The starting design is an antibody Fv modelled against an ABM domain-containing protein from Pseudomonas, where it covers a loop and the helical surfaces beside it. Every structure and change in binding described here is a computer prediction, not an experimental observation.

Target: MRSSDPCTPFSQFVEFVVDPLHVQDLVTALIARVERFTCLCPGFISAQVHVSEAGDRVLMQLSWPSRQYSELAIERSQTAEPDLLHLARQHHASALLFSTFNAVAQVCAVPAVEGRGQ

Starting design: VH: QVQLQESGPGLVKPSQTLSLTCSFSGFSLSSPRTWLGWIRQPSGKGLEWLAHILFRDITLYNPSLKSRLTISKDTSKNQVSLKITSVTAADTAVYFCAHLDKLVFAFLYWGQGTLVTVSS VL: DIQMTQSTSSLSASVGDRVTITCRASQSVSTLLNWYQQKPGKAVKLLIYYTNNLQSGVPSRFSGSGSGTDYTLTISSLQQEDFATYFCQQQWTLSPTFGQGTKLEIK

Computed backbone of the complex, before any changes:
Amino acid sequence: MRSSDPCTPFSQFVEFVVDPLHVQDLVTALIARVERFTCLCPGFISAQVHVSEAGDRVLMQLSWPSRQYSELAIERSQTAEPDLLHLARQHHASALLFSTFNAVAQVCAVPAVEGRGQ
Amino acid sequence: QVQLQESGPGLVKPSQTLSLTCSFSGFSLSSPRTWLGWIRQPSGKGLEWLAHILFRDITLYNPSLKSRLTISKDTSKNQVSLKITSVTAADTAVYFCAHLDKLVFAFLYWGQGTLVTVSS
Amino acid sequence: DIQMTQSTSSLSASVGDRVTITCRASQSVSTLLNWYQQKPGKAVKLLIYYTNNLQSGVPSRFSGSGSGTDYTLTISSLQQEDFATYFCQQQWTLSPTFGQGTKLEIK
């Protein structure tokens, strides 16, 4: 962070409802997409990919400094990468759900140590 | 503070491999915020991006030169190397290494550049 | 690749003049357009990022504008130290490209 201005993370959640037989291939494809494209977008903070305990849902959380950064990433994907709907169809997902959130608080059992200079 | 210093051979004969080294400090290539790139400038001409290296050894190359380029890093020495194979007179240029900040999405810090001349 | 064109290779102006340098992209770069200053014997300096954001330490007489394919760098009151070459650069694709440069000469 180069400014004293606070940075409020913007969270994007993408959920796939998918047959357990296809979950591992979908997770592999999502990780590959993040590594080849998403993490190369301006402002990308992090991606977490989760599989439900029942093994029938995959939830991807993407974090950005603001909505504008996430929108830039979506716009760039239209020219270069297959979109998430294509991946859902390719892996036979029965549903693809998008939601977005602003992070408003974080509570840790041990206070986070302030970052060092990079 | 961020510092970048290029070093290279000065003079290279045609058909040889050009090797360049960028020594850096003040940032880590393990950070997802920092990309290190190579850019060159032939005398009296514009700037041409060559390659980036990122965290997890992710590399990106200028498509027109990709078959001849190799970028690598040595994190123990805080160094990044660029190799260009089969050089010709067209590869004569000042070579810069530059730090791209992922939030700003621009080449924020540049080295002073090192001149490489390809001559028979 | 996206070709960046700076149609003016050299521009002469006097101290105090308002100077505008233009840059055109071969296709939209959606405001991911940066400006740099290059002086002999000095490191290249970032001036403007994301079309119109002034980098820290850059004098307020510098400003940027534009959208789509057409972008400008403006110096509102030219100073003696502004003698340099100016480059635009798109960061819209993973293969960034630069304009050819505009050399600003002060009379």
């Amino acid at each position: 962070m180069r400014s004293s201005d606070p940075c409020t993370p913007f969270s994007q959640f993408v959920e796939f409802v998918v047959d357990p037989l296809h979950v591992q291939d979908l997770v592999t494809a999502l990780i590959a997409r993040v590594e080849r494209f998403t993490c190369l977008c301006p402002g990308f903070i992090s991606a977490q990919v989760h599989v439900s305990e029942a093994g029938d849902r995959v939830l991807m959380q993407l974090s950005w400094p603001s909505r504008q950064y996430s929108e830039l990433a979506i716009e760039r994907s239209q020219t270069a990468e297959p979109d998430l709907l294509h991946l859902a169809r390719q892996h036979h997902a029965s549903a693809l759900l998008f939601s977005t959130f602003n992070a408003v608080a974080q509570v840790c059992a041990v206070p986070a140590v302030e970052g060092r200079g990079q | 503070q961020v510092q970048l210093q290029e070093s290279g051979p000065g003079l290279v004969k045609p058909s040889q491999t050009l090797s360049l080294t960028c020594s850096f400090s003040g940032f880590s290539l393990s950070s997802p915020r920092t990309w290190l790139g190579w850019i060159r400038q032939p005398s009296g001409k514009g700037l041409e991006w060559l390659a980036h290296i990122l965290f997890r050894d992710i590399t990106l190359y200028n498509p027109s030169l990709k078959s001849r380029l190799t970028i690598s890093k040595d994190t123990s020495k805080n160094q990044v190397s660029l190799k260009i194979t089969s050089v010709t007179a067209a590869d004569t240029a000042v070579y810069f290494c530059a730090h791209l900040d992922k939030l700003v999405f621009a080449f924020l810090y540049w080295g002073q550049g090192t001149l490489v001349t390809v001559s028979s | 690749d996206i070709q960046m064109t700076q149609s003016t290779s050299s521009l002469s102006a006097s101290v105090g003049d308002r100077v505008t340098i233009t840059c055109r992209a071969s296709q939209s770069v959606s405001t991911l357009l940066n400006w740099y200053q290059q002086k002999p014997g000095k490191a290249v300096k970032l001036l403007i990022y994301y079309t119109n954001n002034l980098q820290s330490g850059v004098p307020s007489r510098f400003s940027g504008s534009g959208s789509g394919t057409d972008y400008t760098l403006t110096i509102s009151s030219l100073q003696q130290e502004d003698f340099a070459t100016y480059f635009c650069q798109q960061q819209w694709t993973l293969s960034p490209t630069f304009g050819q440069g505009t050399k600003l000469e002060i009379k």

Residues are numbered sequentially along each chain, not by an antibody scheme. In the middle of the interface, heavy-chain K102 of CDR-H3 hydrogen-bonds to the backbone of target C39 and G43, while heavy-chain L103 and F105 cover target P65, Y69 and P42. On one side, heavy-chain W35 and light-chain L94 meet target L40, heavy-chain F55 rests on target C39, and heavy-chain R56 forms a salt bridge with target E35. On the other, light-chain S30 hydrogen-bonds to target E75, and light-chain W92 lies against target E75 and R76. Each trial is compared with the baseline, meaning the best design so far, and its edits are kept only if it ranks higher.

Trial 1 makes the light-chain edit Y50→V, and the modelled interaction gets weaker. The tyrosine only grazes target P42 and Y69. Valine is much shorter and may leave that edge uncovered, but the variant cannot be placed reliably on the target, so the cause is uncertain.

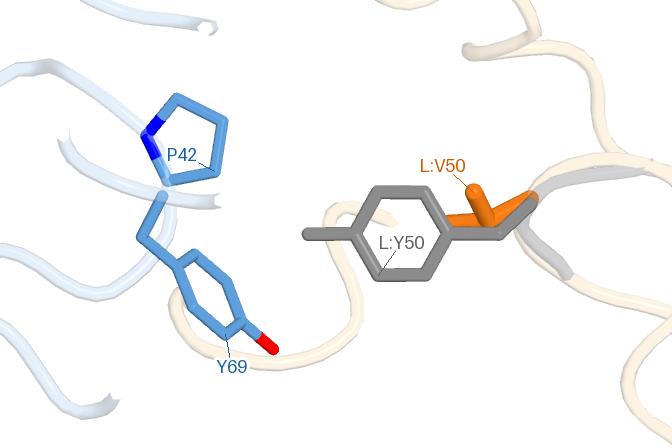
Light-chain Y50→V near target P42 and Y69, overlaid on the baseline pose, with the old side chain gray, the new one orange and target residues blue. Each close-up shows one of several predicted models, with close polar atoms joined by dashes; the discussion ignores those that don't recur across predictions.

In trial 2, heavy-chain W35→H is inferior by the score. Tryptophan offers a broad nonpolar face to target L40. Histidine is smaller and more polar, so it probably suits a leucine less well, although there is no dependable structure of the variant to confirm this.

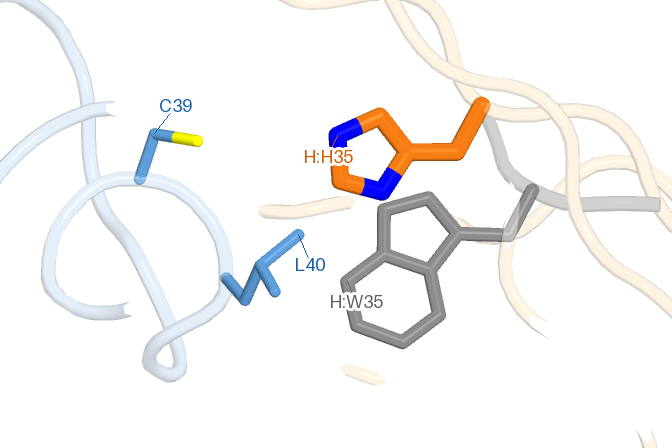
Heavy-chain W35→H beside target C39 and L40.

Heavy-chain F105→Y, in trial 3, is expected to hurt. The phenylalanine ring sits against target P42, a common pairing of aromatic and proline. Tyrosine adds only a hydroxyl, which could crowd the site or be buried without a partner; the variant's pose is too uncertain to tell.

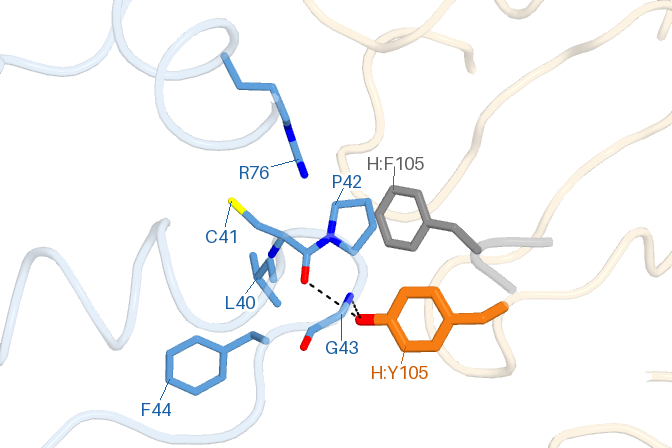
Heavy-chain F105→Y with target L40 through F44 and R76.

Trial 4 tests light-chain W92→Y, and the modelled interaction stays about the same. Tryptophan lies along target E75 and R76, with its backbone hydrogen-bonded to R76. The variant docks differently, and its tyrosine contacts target S66 through packing and a backbone hydrogen bond. A similar rank can therefore conceal a different arrangement. The baseline keeps tryptophan.

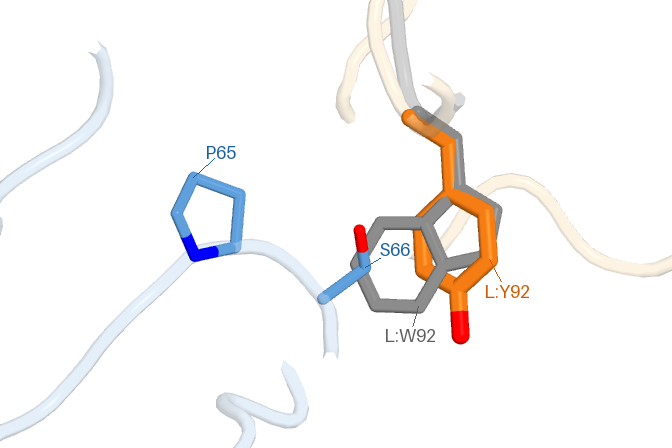
Light-chain W92→Y near target P65 and S66, with the old binder overlaid on the new pose.

Trial 5 combines heavy-chain K102→W / light-chain W92→E and is inferior by the score. The lysine side chain donates a hydrogen bond to the backbone of target C39, and the light-chain tryptophan covers target E75 and R76. A bulky ring may fit poorly in the lysine's place, and glutamate offers little nonpolar surface. With both changed and no trustworthy pose, neither edit can be singled out.

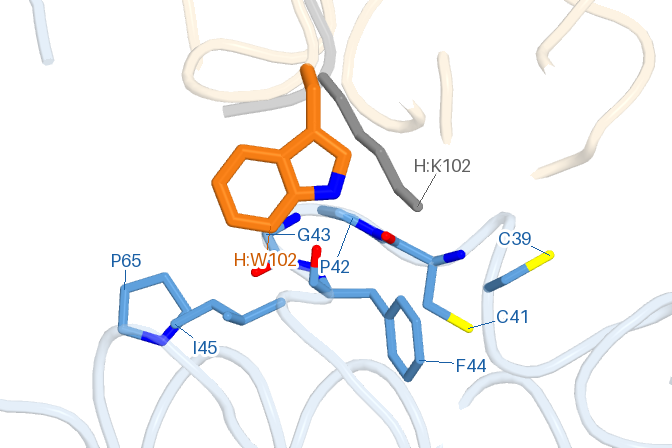
Heavy-chain K102→W overlaid on the baseline pose, near target C39, C41 through I45 and P65.

Heavy-chain F55→A, in trial 6, is expected to make little difference. It removes the ring that rests on target C39, which suggests that this contact contributes little. The variant has no well-defined pose, however, so that reading is tentative, and phenylalanine stays.

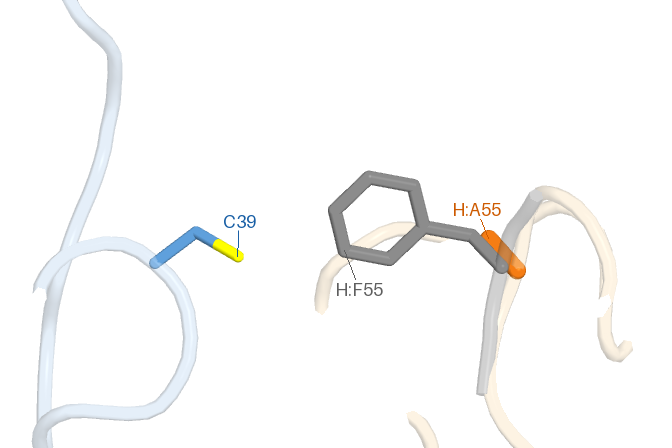
Heavy-chain F55→A next to target C39.

With light-chain Y49→E / W92→E in trial 7, the modelled interaction weakens. The framework tyrosine only brushes target R2, whereas the tryptophan lies against target E75 and R76. Both variants with glutamate at light-chain position 92 fall behind, which would fit lost packing or repulsion from target E75. Neither isolates that edit, though, and neither gives a reliable structure.

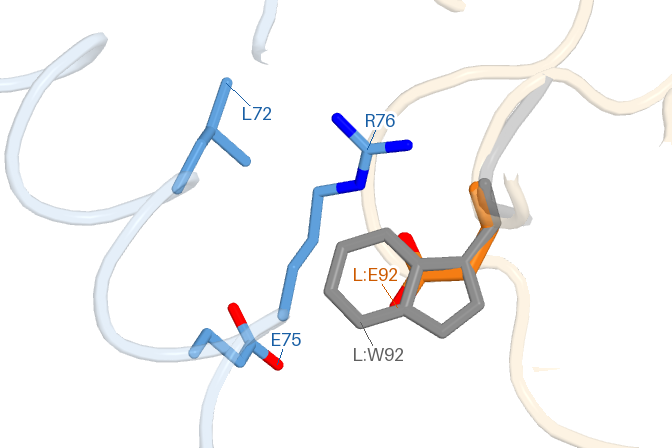
Light-chain W92→E overlaid on the baseline pose, beside target L72, E75 and R76.

Trial 8, heavy-chain L103→V, comes out inferior by the score. Leucine reaches target P65 and Y69, and its backbone hydrogen-bonds to Y69. Valine is also hydrophobic, but it is shorter and branches closer to the backbone. Its placement is unresolved, so a need for leucine's reach and shape remains an inference.

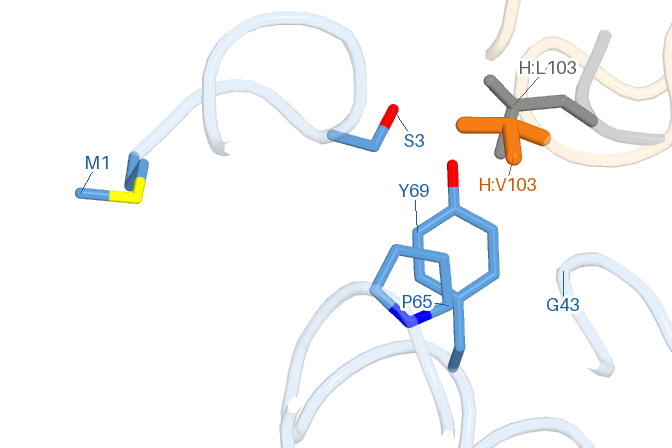
Heavy-chain L103→V with nearby target residues, including G43, P65 and Y69.

In trial 9, heavy-chain R56→L is expected to hurt. Arginine pairs with the negative charge of target E35, which leucine cannot do. Losing that salt bridge is the likely cost, although the variant's own contacts cannot be assigned. The starting design is still the baseline.

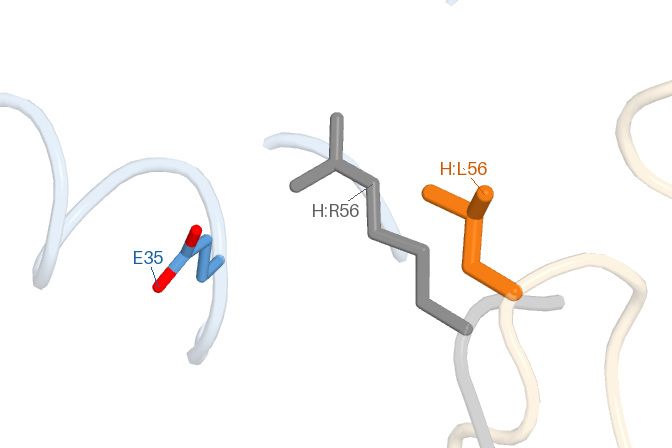
Heavy-chain R56→L opposite target E35.

Trial 10 introduces heavy-chain I58→K, and the modelled interaction gets stronger. Isoleucine scarcely reaches target E35 and C39. Lysine forms a salt bridge with E35, hydrogen-bonds to its backbone and lies against C39. It seems to suit this spot because its long hydrocarbon stem can pack while its charged tip meets the acid. The edit enters the baseline.

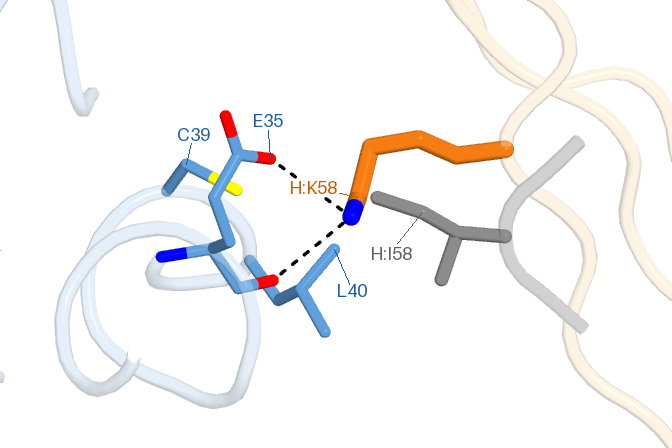
Heavy-chain I58→K with target E35, C39 and L40.

Heavy-chain T34→D, in trial 11, is about level by the score. Threonine has no consistent target contact, whereas aspartate forms a salt bridge with target R2, and neighbouring heavy-chain R33 also settles against R2. A charge pair so near the end of the target chain may be too mobile or exposed to add much. The baseline is unchanged.

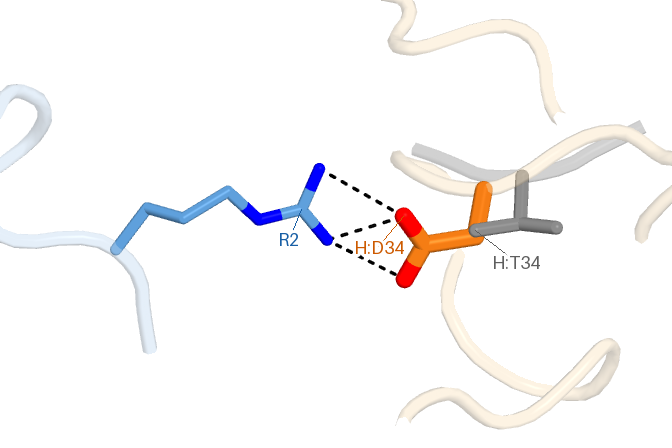
Heavy-chain T34→D beside target R2.

Trial 12 tries heavy-chain K102→N, which is superior by the score. The backbone-to-backbone hydrogen bond with target G43 survives. Lysine's bond to the backbone of target C39 gives way to one from asparagine to the backbone of G43, and the new residue nestles against target P42 and G43. A short, neutral amide probably fits this loop more closely than a long, charged side chain. Asparagine is carried forward.

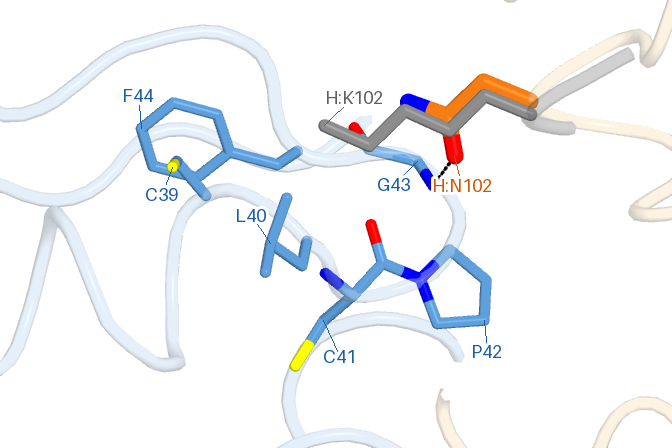
Heavy-chain K102→N along target C39 through F44.

In trial 13, heavy-chain L54→W / light-chain Y50→L weakens the modelled interaction. Locally, both look like gains: tryptophan turns a marginal contact with target L40 into real packing, and the new leucine sits against target Y69, where tyrosine only skims P42, Y69 and L72. Heavy-chain P32 also meets target C39 and F44, and heavy-chain N102 bonds to the F44 backbone. However, heavy-chain K58 loses its hold on target E35 and C39. That loss may outweigh the gains, though which edit causes it is unknown. Both are dropped.

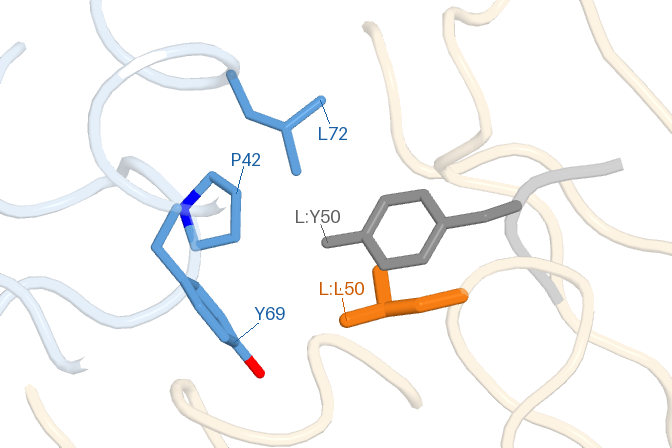
Light-chain Y50→L near target P42, Y69 and L72.

Trial 14 pairs heavy-chain S31→T / T34→D and is expected to help. Neither position contacts the target consistently, before or after. Instead, heavy-chain P32 comes to rest on target F44, and heavy-chain N102 shifts its side-chain hydrogen bond from the backbone of target G43 to that of F44. The edits may act indirectly by reshaping CDR-H1. The aspartate alone is neutral in trial 11, but on a different baseline, so the credit stays with the pair. Both are kept.

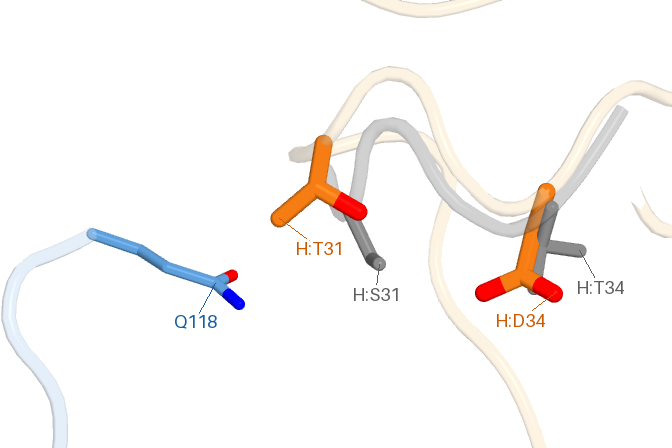
Heavy-chain S31→T / T34→D, shown with target Q118.

Heavy-chain R33→L / light-chain Y50→L, in trial 15, is far inferior by the score. The arginine has no regular target partner, and its replacement only grazes target R2. The light-chain leucine loses tyrosine's faint contacts with target P42, Y69 and L72. Meanwhile, heavy-chain N102 stops packing against target G43 and loses its bond to the F44 backbone. Disturbing this central contact may explain part of the drop, but the edits cannot be separated, and neither is kept.

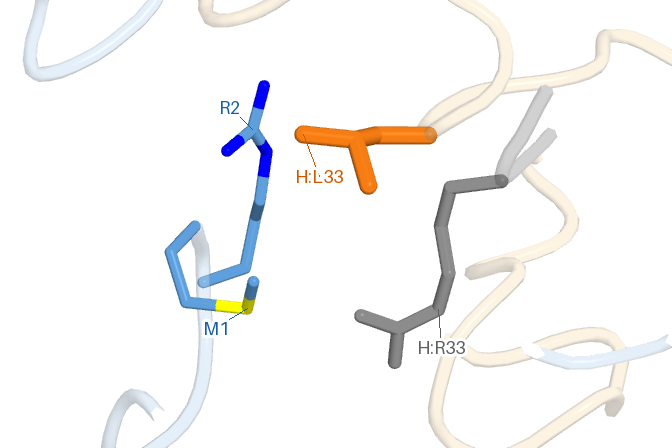
Heavy-chain R33→L near target M1 and R2.

Trial 16 makes heavy-chain R56→K / N102→K, and the modelled interaction gets much weaker. Lysine at position 56 preserves the salt bridge with target E35. Lysine at 102 keeps the backbone pairing with target G43 and touches F44, but it bonds to the backbone of target C39 instead of F44 and no longer packs against G43. Heavy-chain P32 also leaves target F44, while heavy-chain R33 gains contact with target R2. Trial 12 makes position 102 the likelier cause, though a cost at 56 cannot be excluded. The baseline stands.

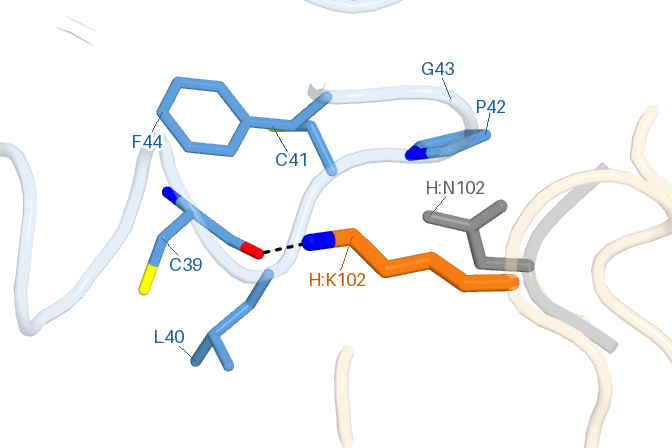
Heavy-chain N102→K along target C39 through F44.

The best design overall is that of trial 14, which carries heavy-chain S31→T / T34→D / I58→K / K102→N and an unchanged light chain. It is far superior to the start by the score, and its interface is predicted with confidence.

Final design: VH: QVQLQESGPGLVKPSQTLSLTCSFSGFSLSTPRDWLGWIRQPSGKGLEWLAHILFRDKTLYNPSLKSRLTISKDTSKNQVSLKITSVTAADTAVYFCAHLDNLVFAFLYWGQGTLVTVSS VL: DIQMTQSTSSLSASVGDRVTITCRASQSVSTLLNWYQQKPGKAVKLLIYYTNNLQSGVPSRFSGSGSGTDYTLTISSLQQEDFATYFCQQQWTLSPTFGQGTKLEIK

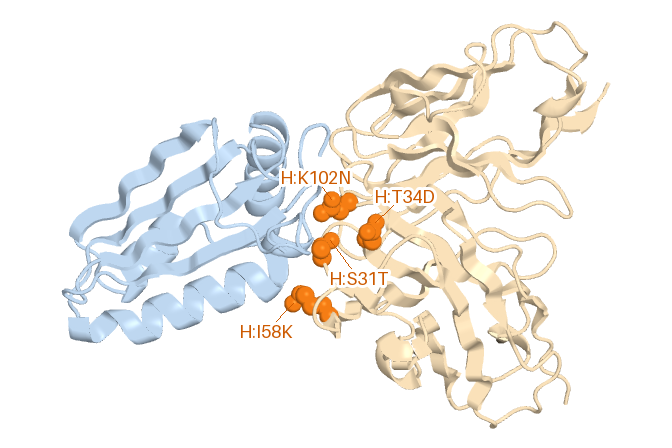
The final complex, with the target pale blue, the binder pale orange and the side chains that differ from the start as orange spheres.

Against this target, the predictions favor a compact polar residue facing the loop backbone at G43 and F44: asparagine at heavy-chain 102, in preference to lysine. Near target E35 they favor long, positive side chains, with heavy-chain R56 and K58 each outranking an aliphatic alternative. In CDR-H1 they favor heavy-chain T31 and D34 together, possibly because the pair helps heavy-chain P32 reach target F44.

Around these polar contacts, the predictions favor nonpolar side chains of particular shapes. Heavy-chain W35 covers target L40, joined by heavy-chain L60 and light-chain L94. Heavy-chain F105 meets target C41, P42 and R76, and heavy-chain L103 meets target P65 while its backbone bonds to Y69. Light-chain S30, L32 and W92 engage the target helix at L72, E75 and R76; tyrosine at light-chain 92 ranks similarly, but in another pose. Heavy-chain F55 appears more tolerant of change.

The predictions disfavor smaller or more polar replacements such as those tried at heavy-chain W35, L103 and F105. Every variant that replaces light-chain Y50 or puts glutamate at light-chain 92 also ranks lower, though the glutamate appears only in combinations. Added contacts look worthwhile only when the modelled hold on target E35 and on the backbone around G43 stays intact.